Scientist: Our target is an inhibitor I9 domain-containing protein from Bacteroidales, possibly just one domain of it: MDKISFELQREMNSRPFGEFDVIITLMEGVNADSLNLKSYRVLMSNILAARLTAKEVQALAQNEGVEAIEPDAQVGIL

The starting binder is an antibody Fv: VH: QVQLVQSGAEVKKPGASVKVSCKASGYAISSAAMNWVRQAPGQGLEWMGSIARYRITTYYDEKFQGRVTMTRDTSISTAYMELSRLRSDDTAVYYCARLNLKNPWGLEYWGQGTTVTVSS VL: DIQMTQSPSFLSASVGDRVTITCRASQSIQDFLAWYQQKPEKAPKRLIYKASNLESGVPSRFSGSGSGTEFTLTISSLQPEDFATYYCQQIFTAYPTFGQGTKLEIK

Backbone model:
Amino acid sequence: MDKISFELQREMNSRPFGEFDVIITLMEGVNADSLNLKSYRVLMSNILAARLTAKEVQALAQNEGVEAIEPDAQVGIL
Amino acid sequence: QVQLVQSGAEVKKPGASVKVSCKASGYAISSAAMNWVRQAPGQGLEWMGSIARYRITTYYDEKFQGRVTMTRDTSISTAYMELSRLRSDDTAVYYCARLNLKNPWGLEYWGQGTTVTVSS
Amino acid sequence: DIQMTQSPSFLSASVGDRVTITCRASQSIQDFLAWYQQKPEKAPKRLIYKASNLESGVPSRFSGSGSGTEFTLTISSLQPEDFATYYCQQIFTAYPTFGQGTKLEIK
């Protein structure tokens, strides 16, 4: 819970079967390949962007290599 | 510390639109969603909607879908709520409010309120 | 949409009384509930967050309890400054709805 931002948690509560564009912050020295993600973009050395289901977000929050998961405010409506 | 300052009172006729501004100052404003809440005279609080830290994502209560637009200009730390096709029952005090990211369990910061009166 | 129902809507009480206000959610919101106090002509003020935690500066006579669908706000010994309107709000979803309010007046 602490890794998932409050805003993202509320979006997931609203759409438990939805998909979410997220920013993933990795712990220092963690390789993104260790997260077993189907698709992601690297924004910075320890910051990824991905589109995930609520279940995938919750699973990522259990990963010791993940520091934080937040909504990707850059993606969406123009 | 953190302050939300809203635009002044408005008097409108039915069918018009109103645009209320909410200017934020202090640390917390740029990183949290802005919420809009109204209160008709003698009535309870009614959540209208919110806009995320960026204007990419908005959430509107069903009652206001199609009549409300919430926007934000981050360059001047100002959020806006526009309500169109005003009716007399839109007469209310309109508040902007936001959470504190360090304690996000509810709305900690509130503007002073903007009275909108809709009368023929 | 999650409906929040407060009871009672109106309560008359005397200084020193113990008062309990309840709030029911139409579905489980876990502990994602806030309580607010609003005095006339003022913006609401958060009293309790995460169902049971007192906001800094709120007197210890205020307490909150509950989880899931049922929540209570209790004032153990009413003081003159406690006469106000109280609102619960679910913050579980991105559509954080308020209860209809409980107006607490002096008897």

Where does it sit?

Colleague: Mainly against a target helix running through Phe6, Arg10, Glu11, Asn13 and Ser14, and also on the loop around Ala73. Numbering is sequential along each chain and follows no antibody scheme. All the structures and binding effects we discuss are computed, and none is measured.

Scientist: What does heavy-chain Ala52→Asp do?

Colleague: This CDR-H2 alanine has no lasting target contact. The variant is predicted to bind more weakly. Its placement is uncertain, but the added negative charge may be unwelcome near the target's Glu7 and Glu11.

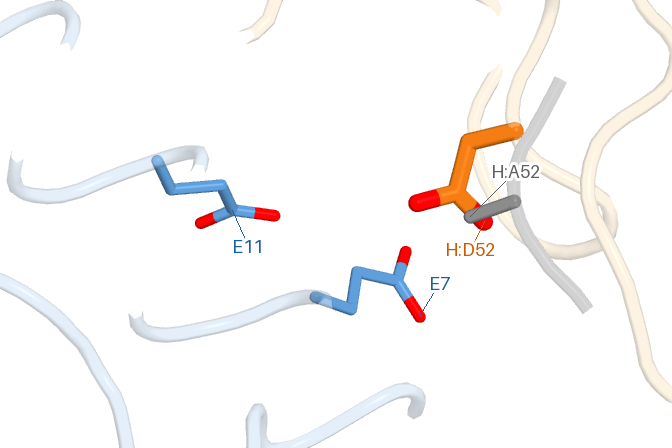
Heavy-chain Ala52→Asp near target Glu7 and Glu11, with the old side chain gray, the new one orange and target residues blue. In every panel, a dashed line is a polar contact in that particular model; the description keeps to bonds found in a majority of the models.

Scientist: And heavy-chain Ile56→Trp, in the same loop?

Colleague: The isoleucine only grazes target Ile77. Predicted binding weakens with tryptophan. No reliable pose emerges, so it is only a guess that the bulky ring fits poorly.

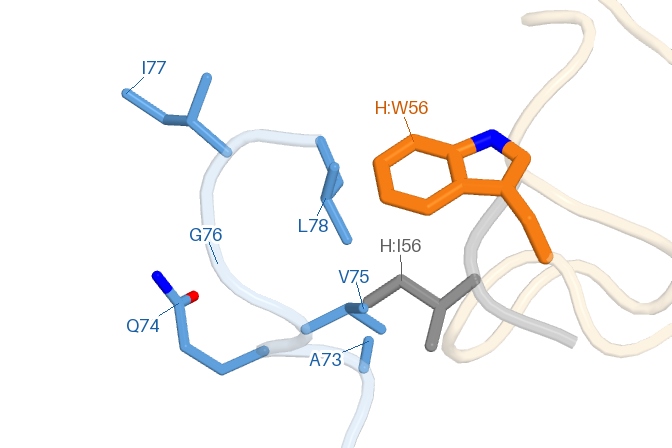
Heavy-chain Ile56→Trp beside the target stretch from Ala73 to Leu78.

Scientist: What about light-chain Tyr95→Phe?

Colleague: That CDR-L3 tyrosine brushes target Ser14. Without its hydroxyl, the design is expected to bind more weakly. The polar group may be useful here, though the modelled complex is too uncertain to show how.

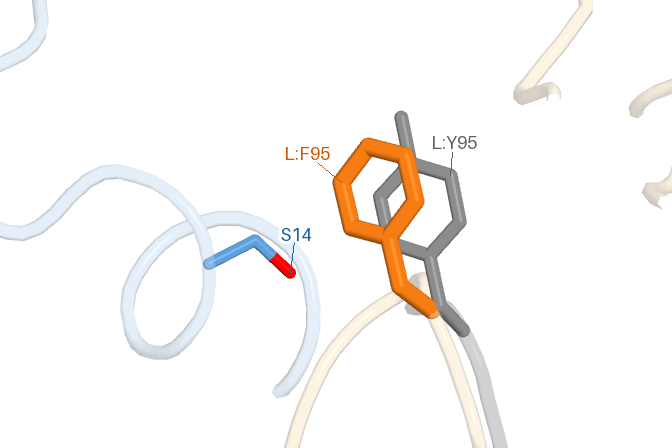
Light-chain Tyr95→Phe beside target Ser14.

Scientist: Next door, what happens with light-chain Ala94→Val?

Colleague: The alanine makes a backbone hydrogen bond to target Ser14. This variant is predicted to bind far more tightly and becomes the template, the design that further mutations build on. Valine keeps the bond and also rests against target Arg10 and Glu11. Its extra methyl groups probably fill space along the carbon stems of those charged side chains.

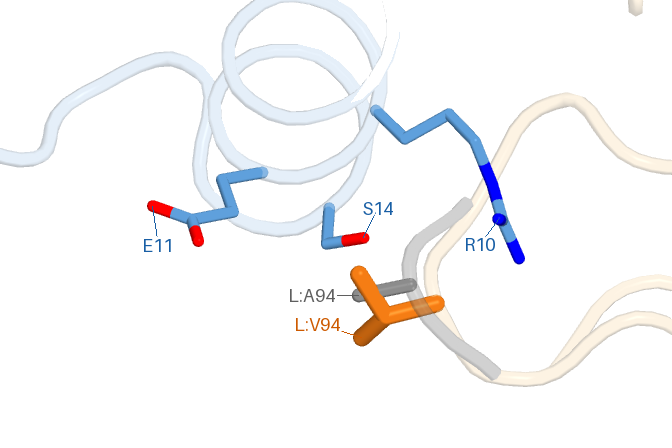
Light-chain Ala94→Val with target Arg10, Glu11 and Ser14.

Scientist: How does light-chain Ile91→Val compare with that template?

Colleague: This CDR-L3 isoleucine lies against target Phe6 and forms a backbone hydrogen bond to Arg10. The prediction is weaker binding. Valine, one carbon smaller, scarcely reaches either residue, which suggests that length matters here.

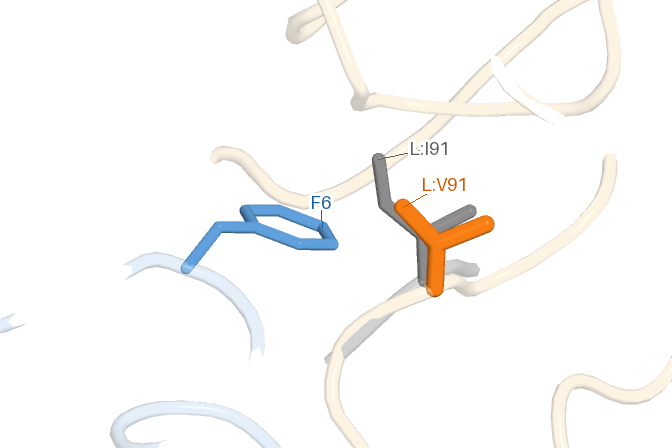
Light-chain Ile91→Val beside target Phe6.

Scientist: And heavy-chain Tyr59→His?

Colleague: In the template, this CDR-H2 tyrosine lightly touches target Glu11. The variant is modelled as binding more weakly. Histidine holds no steady contact, heavy-chain Arg55 loses its salt bridge to Glu11, and light-chain Ile91 stops packing against target Phe6. Tyrosine may help organize the surrounding interface.

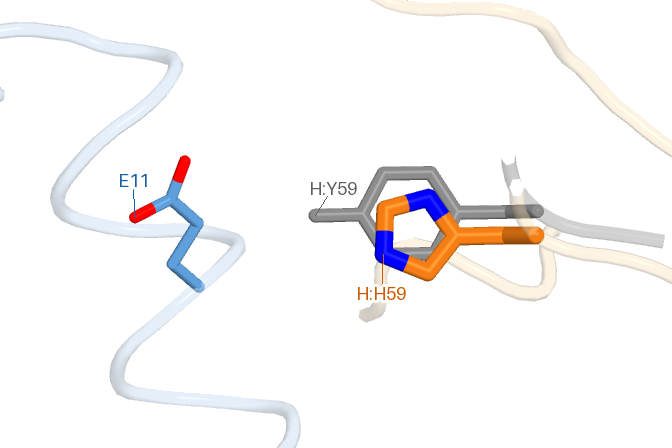
Heavy-chain Tyr59→His beside target Glu11.

Scientist: What does heavy-chain Leu99→Pro do in CDR-H3?

Colleague: The leucine just skims target Arg10. With proline, the design is predicted to bind more tightly, and it becomes the template. The contacts don't explain this: proline makes no stable one, and light-chain Ile91 loses its packing against target Phe6. Proline restricts the backbone, so it may favor a useful loop shape.

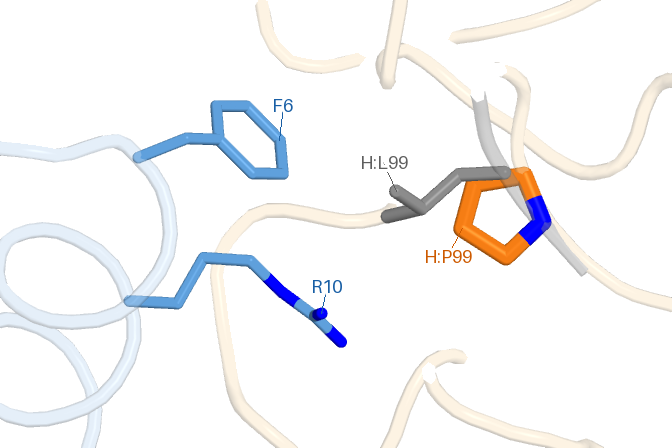
Heavy-chain Leu99→Pro near target Phe6 and Arg10.

Scientist: What about light-chain Val94→Ser?

Colleague: Valine packs against target Arg10 and Glu11, with its backbone bonded to Ser14. Computed binding is far weaker with serine, and the complex has no dependable pose. A small polar side chain probably cannot supply valine's nonpolar packing.

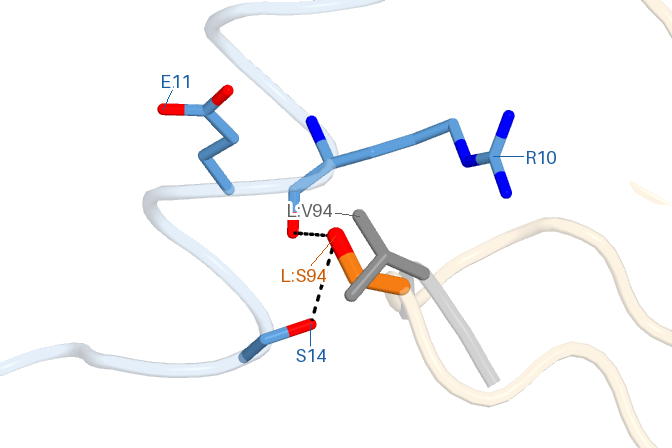
Light-chain Val94→Ser with target Arg10, Glu11 and Ser14.

Scientist: And light-chain Asn53→Ser, in CDR-L2?

Colleague: The asparagine has no consistent contact with the target. Predicted binding is essentially unchanged, so the template keeps it. Serine makes no contact either, as suits a position outside the interface.

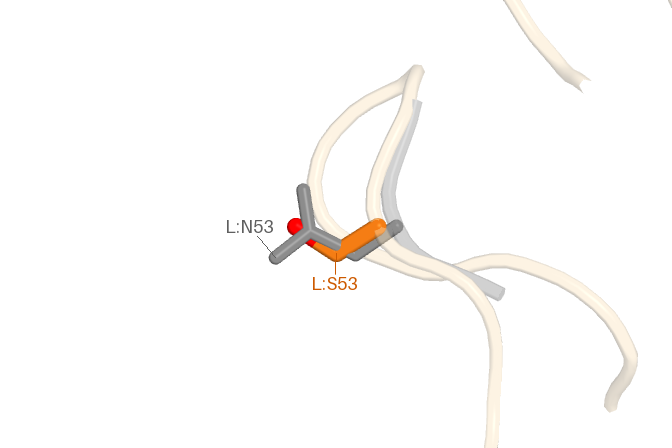
Light-chain Asn53→Ser, with no target residue close enough to draw.

Scientist: How does light-chain Phe92→Trp fare?

Colleague: This CDR-L3 phenylalanine leans on target Asn13 and makes a backbone hydrogen bond to it. The variant is expected to bind about as tightly, and the template stands. Tryptophan keeps both interactions, so either ring seems to serve. Elsewhere, heavy-chain Arg55 gains a salt bridge to target Glu7, while heavy-chain Tyr54 stops packing against Glu7 and light-chain Phe32 against target Gln9.

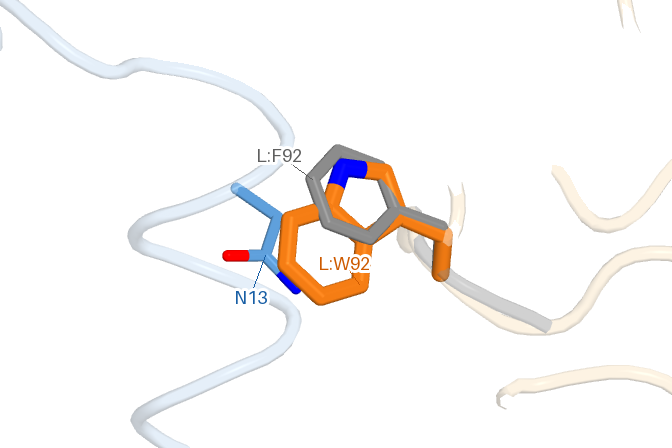
Light-chain Phe92→Trp beside target Asn13.

Scientist: What happens with heavy-chain Pro104→Gly?

Colleague: This CDR-H3 proline sits against target Phe6. The variant is predicted to bind more weakly. Glycine hardly reaches Phe6, and heavy-chain Tyr54 loses its packing against target Glu7. Removing the ring probably costs both contact surface and loop stiffness.

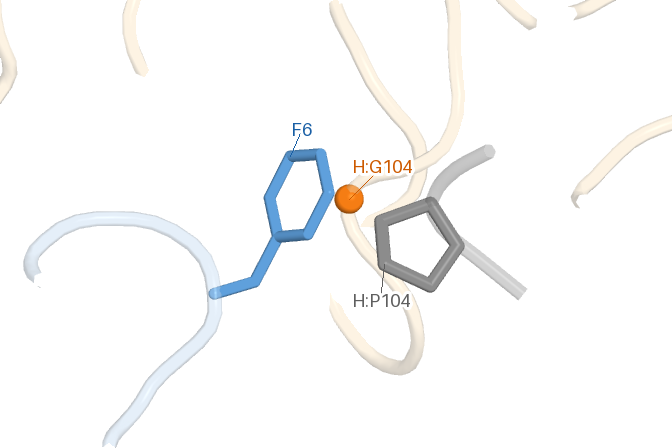
Heavy-chain Pro104→Gly beside target Phe6.

Scientist: And light-chain Pro96→Ser?

Colleague: That CDR-L3 proline makes only glancing contact with target Arg10. Modelled binding is tighter, so serine joins the template. It touches Arg10 just as lightly, but heavy-chain Tyr59 gains a hydrogen bond to target Glu11, while heavy-chain Tyr54 stops packing against target Glu7 and Ala73. The benefit may be indirect, through a shift in how the antibody sits.

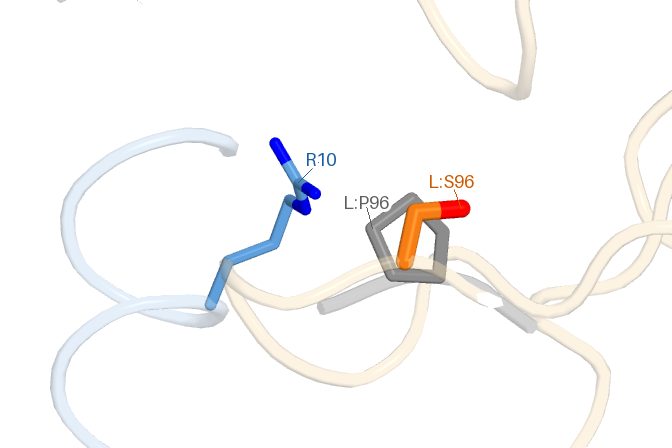
Light-chain Pro96→Ser beside target Arg10.

Scientist: What about heavy-chain Pro104→Phe?

Colleague: Proline still rests on target Phe6. This variant is computed to bind more weakly than the template. Phenylalanine also packs there, so contact alone doesn't explain the difference. Proline's compact shape or constrained backbone may be what counts.

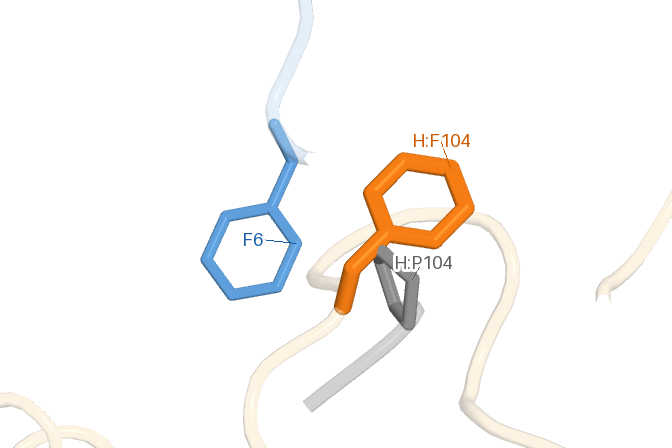
Heavy-chain Pro104→Phe beside target Phe6.

Scientist: What does light-chain Asn53→Ser do on the current template?

Colleague: The asparagine remains out of steady contact, and predicted binding again stays level. Serine doesn't engage the target either and is not carried forward.

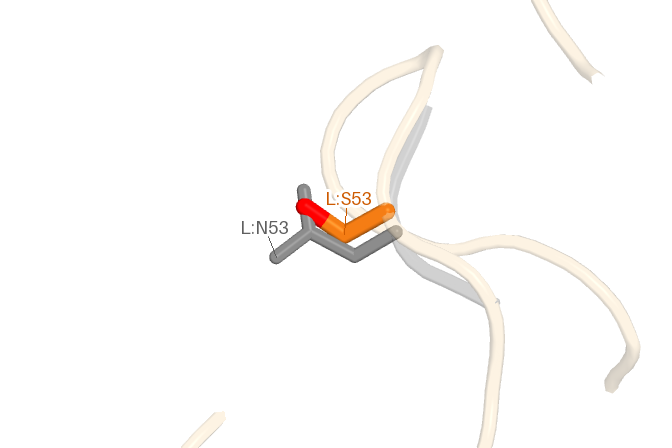
Light-chain Asn53→Ser, with no target residue within drawing range.

Scientist: And light-chain Phe32→Leu, in CDR-L1?

Colleague: The phenylalanine packs against target Phe6. With leucine, the design is expected to bind more weakly. Yet leucine still meets Phe6, and other contacts appear: heavy-chain Tyr54 with target Ala73, light-chain Ile91 with Phe6, and a hydrogen bond from light-chain Ser96 to target Arg10. Those gains don't account for the result, but perhaps Phe6 pairs better with a flat aromatic ring here.

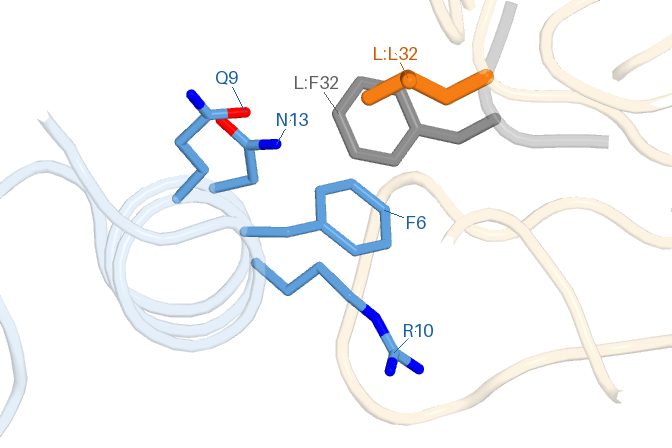
Light-chain Phe32→Leu with target Phe6, Gln9, Arg10 and Asn13.

Scientist: How about light-chain Phe92→Thr?

Colleague: Phenylalanine provides both packing and a backbone hydrogen bond at target Asn13. Predicted binding falls sharply. Threonine keeps the bond but loses the packing, suggesting that a broad ring is important over Asn13's flat amide. Heavy-chain Tyr54 also replaces heavy-chain Arg55 against target Ala73, and light-chain Ile91 regains packing with target Phe6.

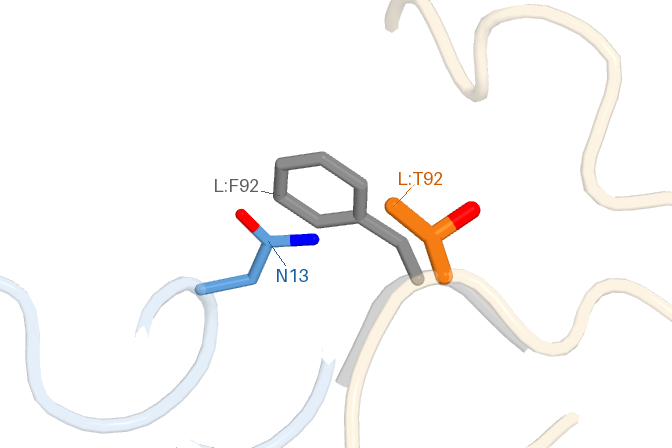
Light-chain Phe92→Thr beside target Asn13.

Scientist: What does heavy-chain Trp105→Ser do?

Colleague: This CDR-H3 tryptophan presses against target Phe6. The variant is predicted to bind far more weakly. Serine still contacts Phe6, but such a small polar group probably buries much less of the ring.

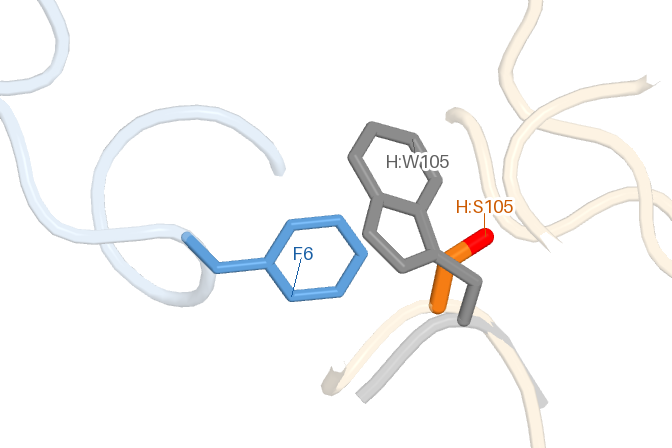
Heavy-chain Trp105→Ser beside target Phe6.

Scientist: And heavy-chain Trp105→Tyr?

Colleague: Starting from the same tryptophan contact with target Phe6, computed binding comes out about equal, and the template is unchanged. Tyrosine also packs against Phe6, and its ring presumably gives comparable cover.

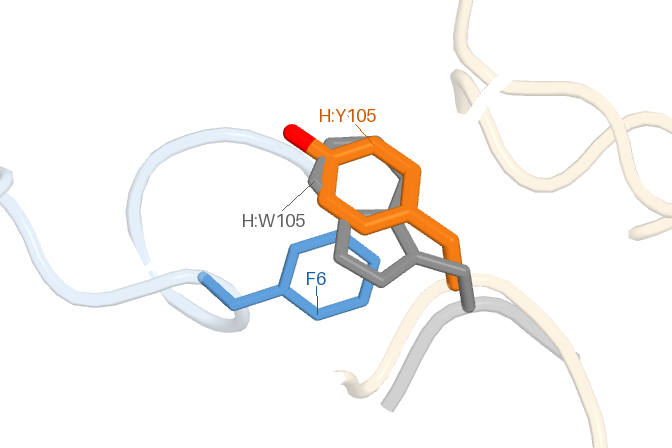
Heavy-chain Trp105→Tyr beside target Phe6.

Scientist: Which design comes out best overall?

Colleague: The one carrying heavy-chain Leu99→Pro and light-chain Ala94→Val/Pro96→Ser: VH: QVQLVQSGAEVKKPGASVKVSCKASGYAISSAAMNWVRQAPGQGLEWMGSIARYRITTYYDEKFQGRVTMTRDTSISTAYMELSRLRSDDTAVYYCARPNLKNPWGLEYWGQGTTVTVSS VL: DIQMTQSPSFLSASVGDRVTITCRASQSIQDFLAWYQQKPEKAPKRLIYKASNLESGVPSRFSGSGSGTEFTLTISSLQPEDFATYYCQQIFTVYSTFGQGTKLEIK

It is predicted to bind far more tightly than the starting design, and its interface is modelled with confidence.

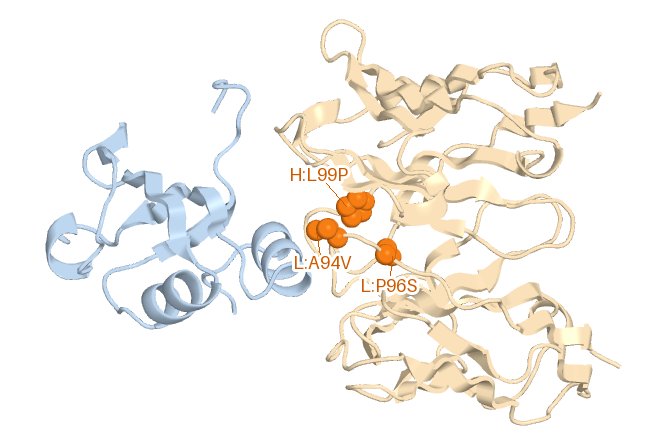
The whole final complex, with the target pale blue, the binder pale orange and side chains that differ from the start as orange spheres.

Scientist: So what does this target want from a binder?

Colleague: The predictions favor rings around target Phe6: proline at heavy-chain 104, tryptophan or tyrosine at heavy-chain 105, and phenylalanine at light-chain 32. Further along the helix, they favor valine at light-chain 94 against target Arg10 and Glu11, phenylalanine or tryptophan at light-chain 92 against target Asn13, and isoleucine over valine at light-chain 91. That CDR-L3 stretch also makes backbone hydrogen bonds to target Arg10, Asn13 and Ser14.

In the final model, heavy-chain Arg53 and Arg55 form salt bridges with target Glu7 and Glu11 respectively, though no variant tests either arginine, and heavy-chain Tyr59 hydrogen-bonds to Glu11. Proline at heavy-chain 99 and serine at light-chain 96 are favored despite little direct contact, possibly through loop shape.

The predictions argue against aspartate at heavy-chain 52, tryptophan at heavy-chain 56, histidine at heavy-chain 59, glycine or phenylalanine at heavy-chain 104, and phenylalanine at light-chain 95. Above all, they disfavor small polar side chains at light-chain 92, light-chain 94 and heavy-chain 105.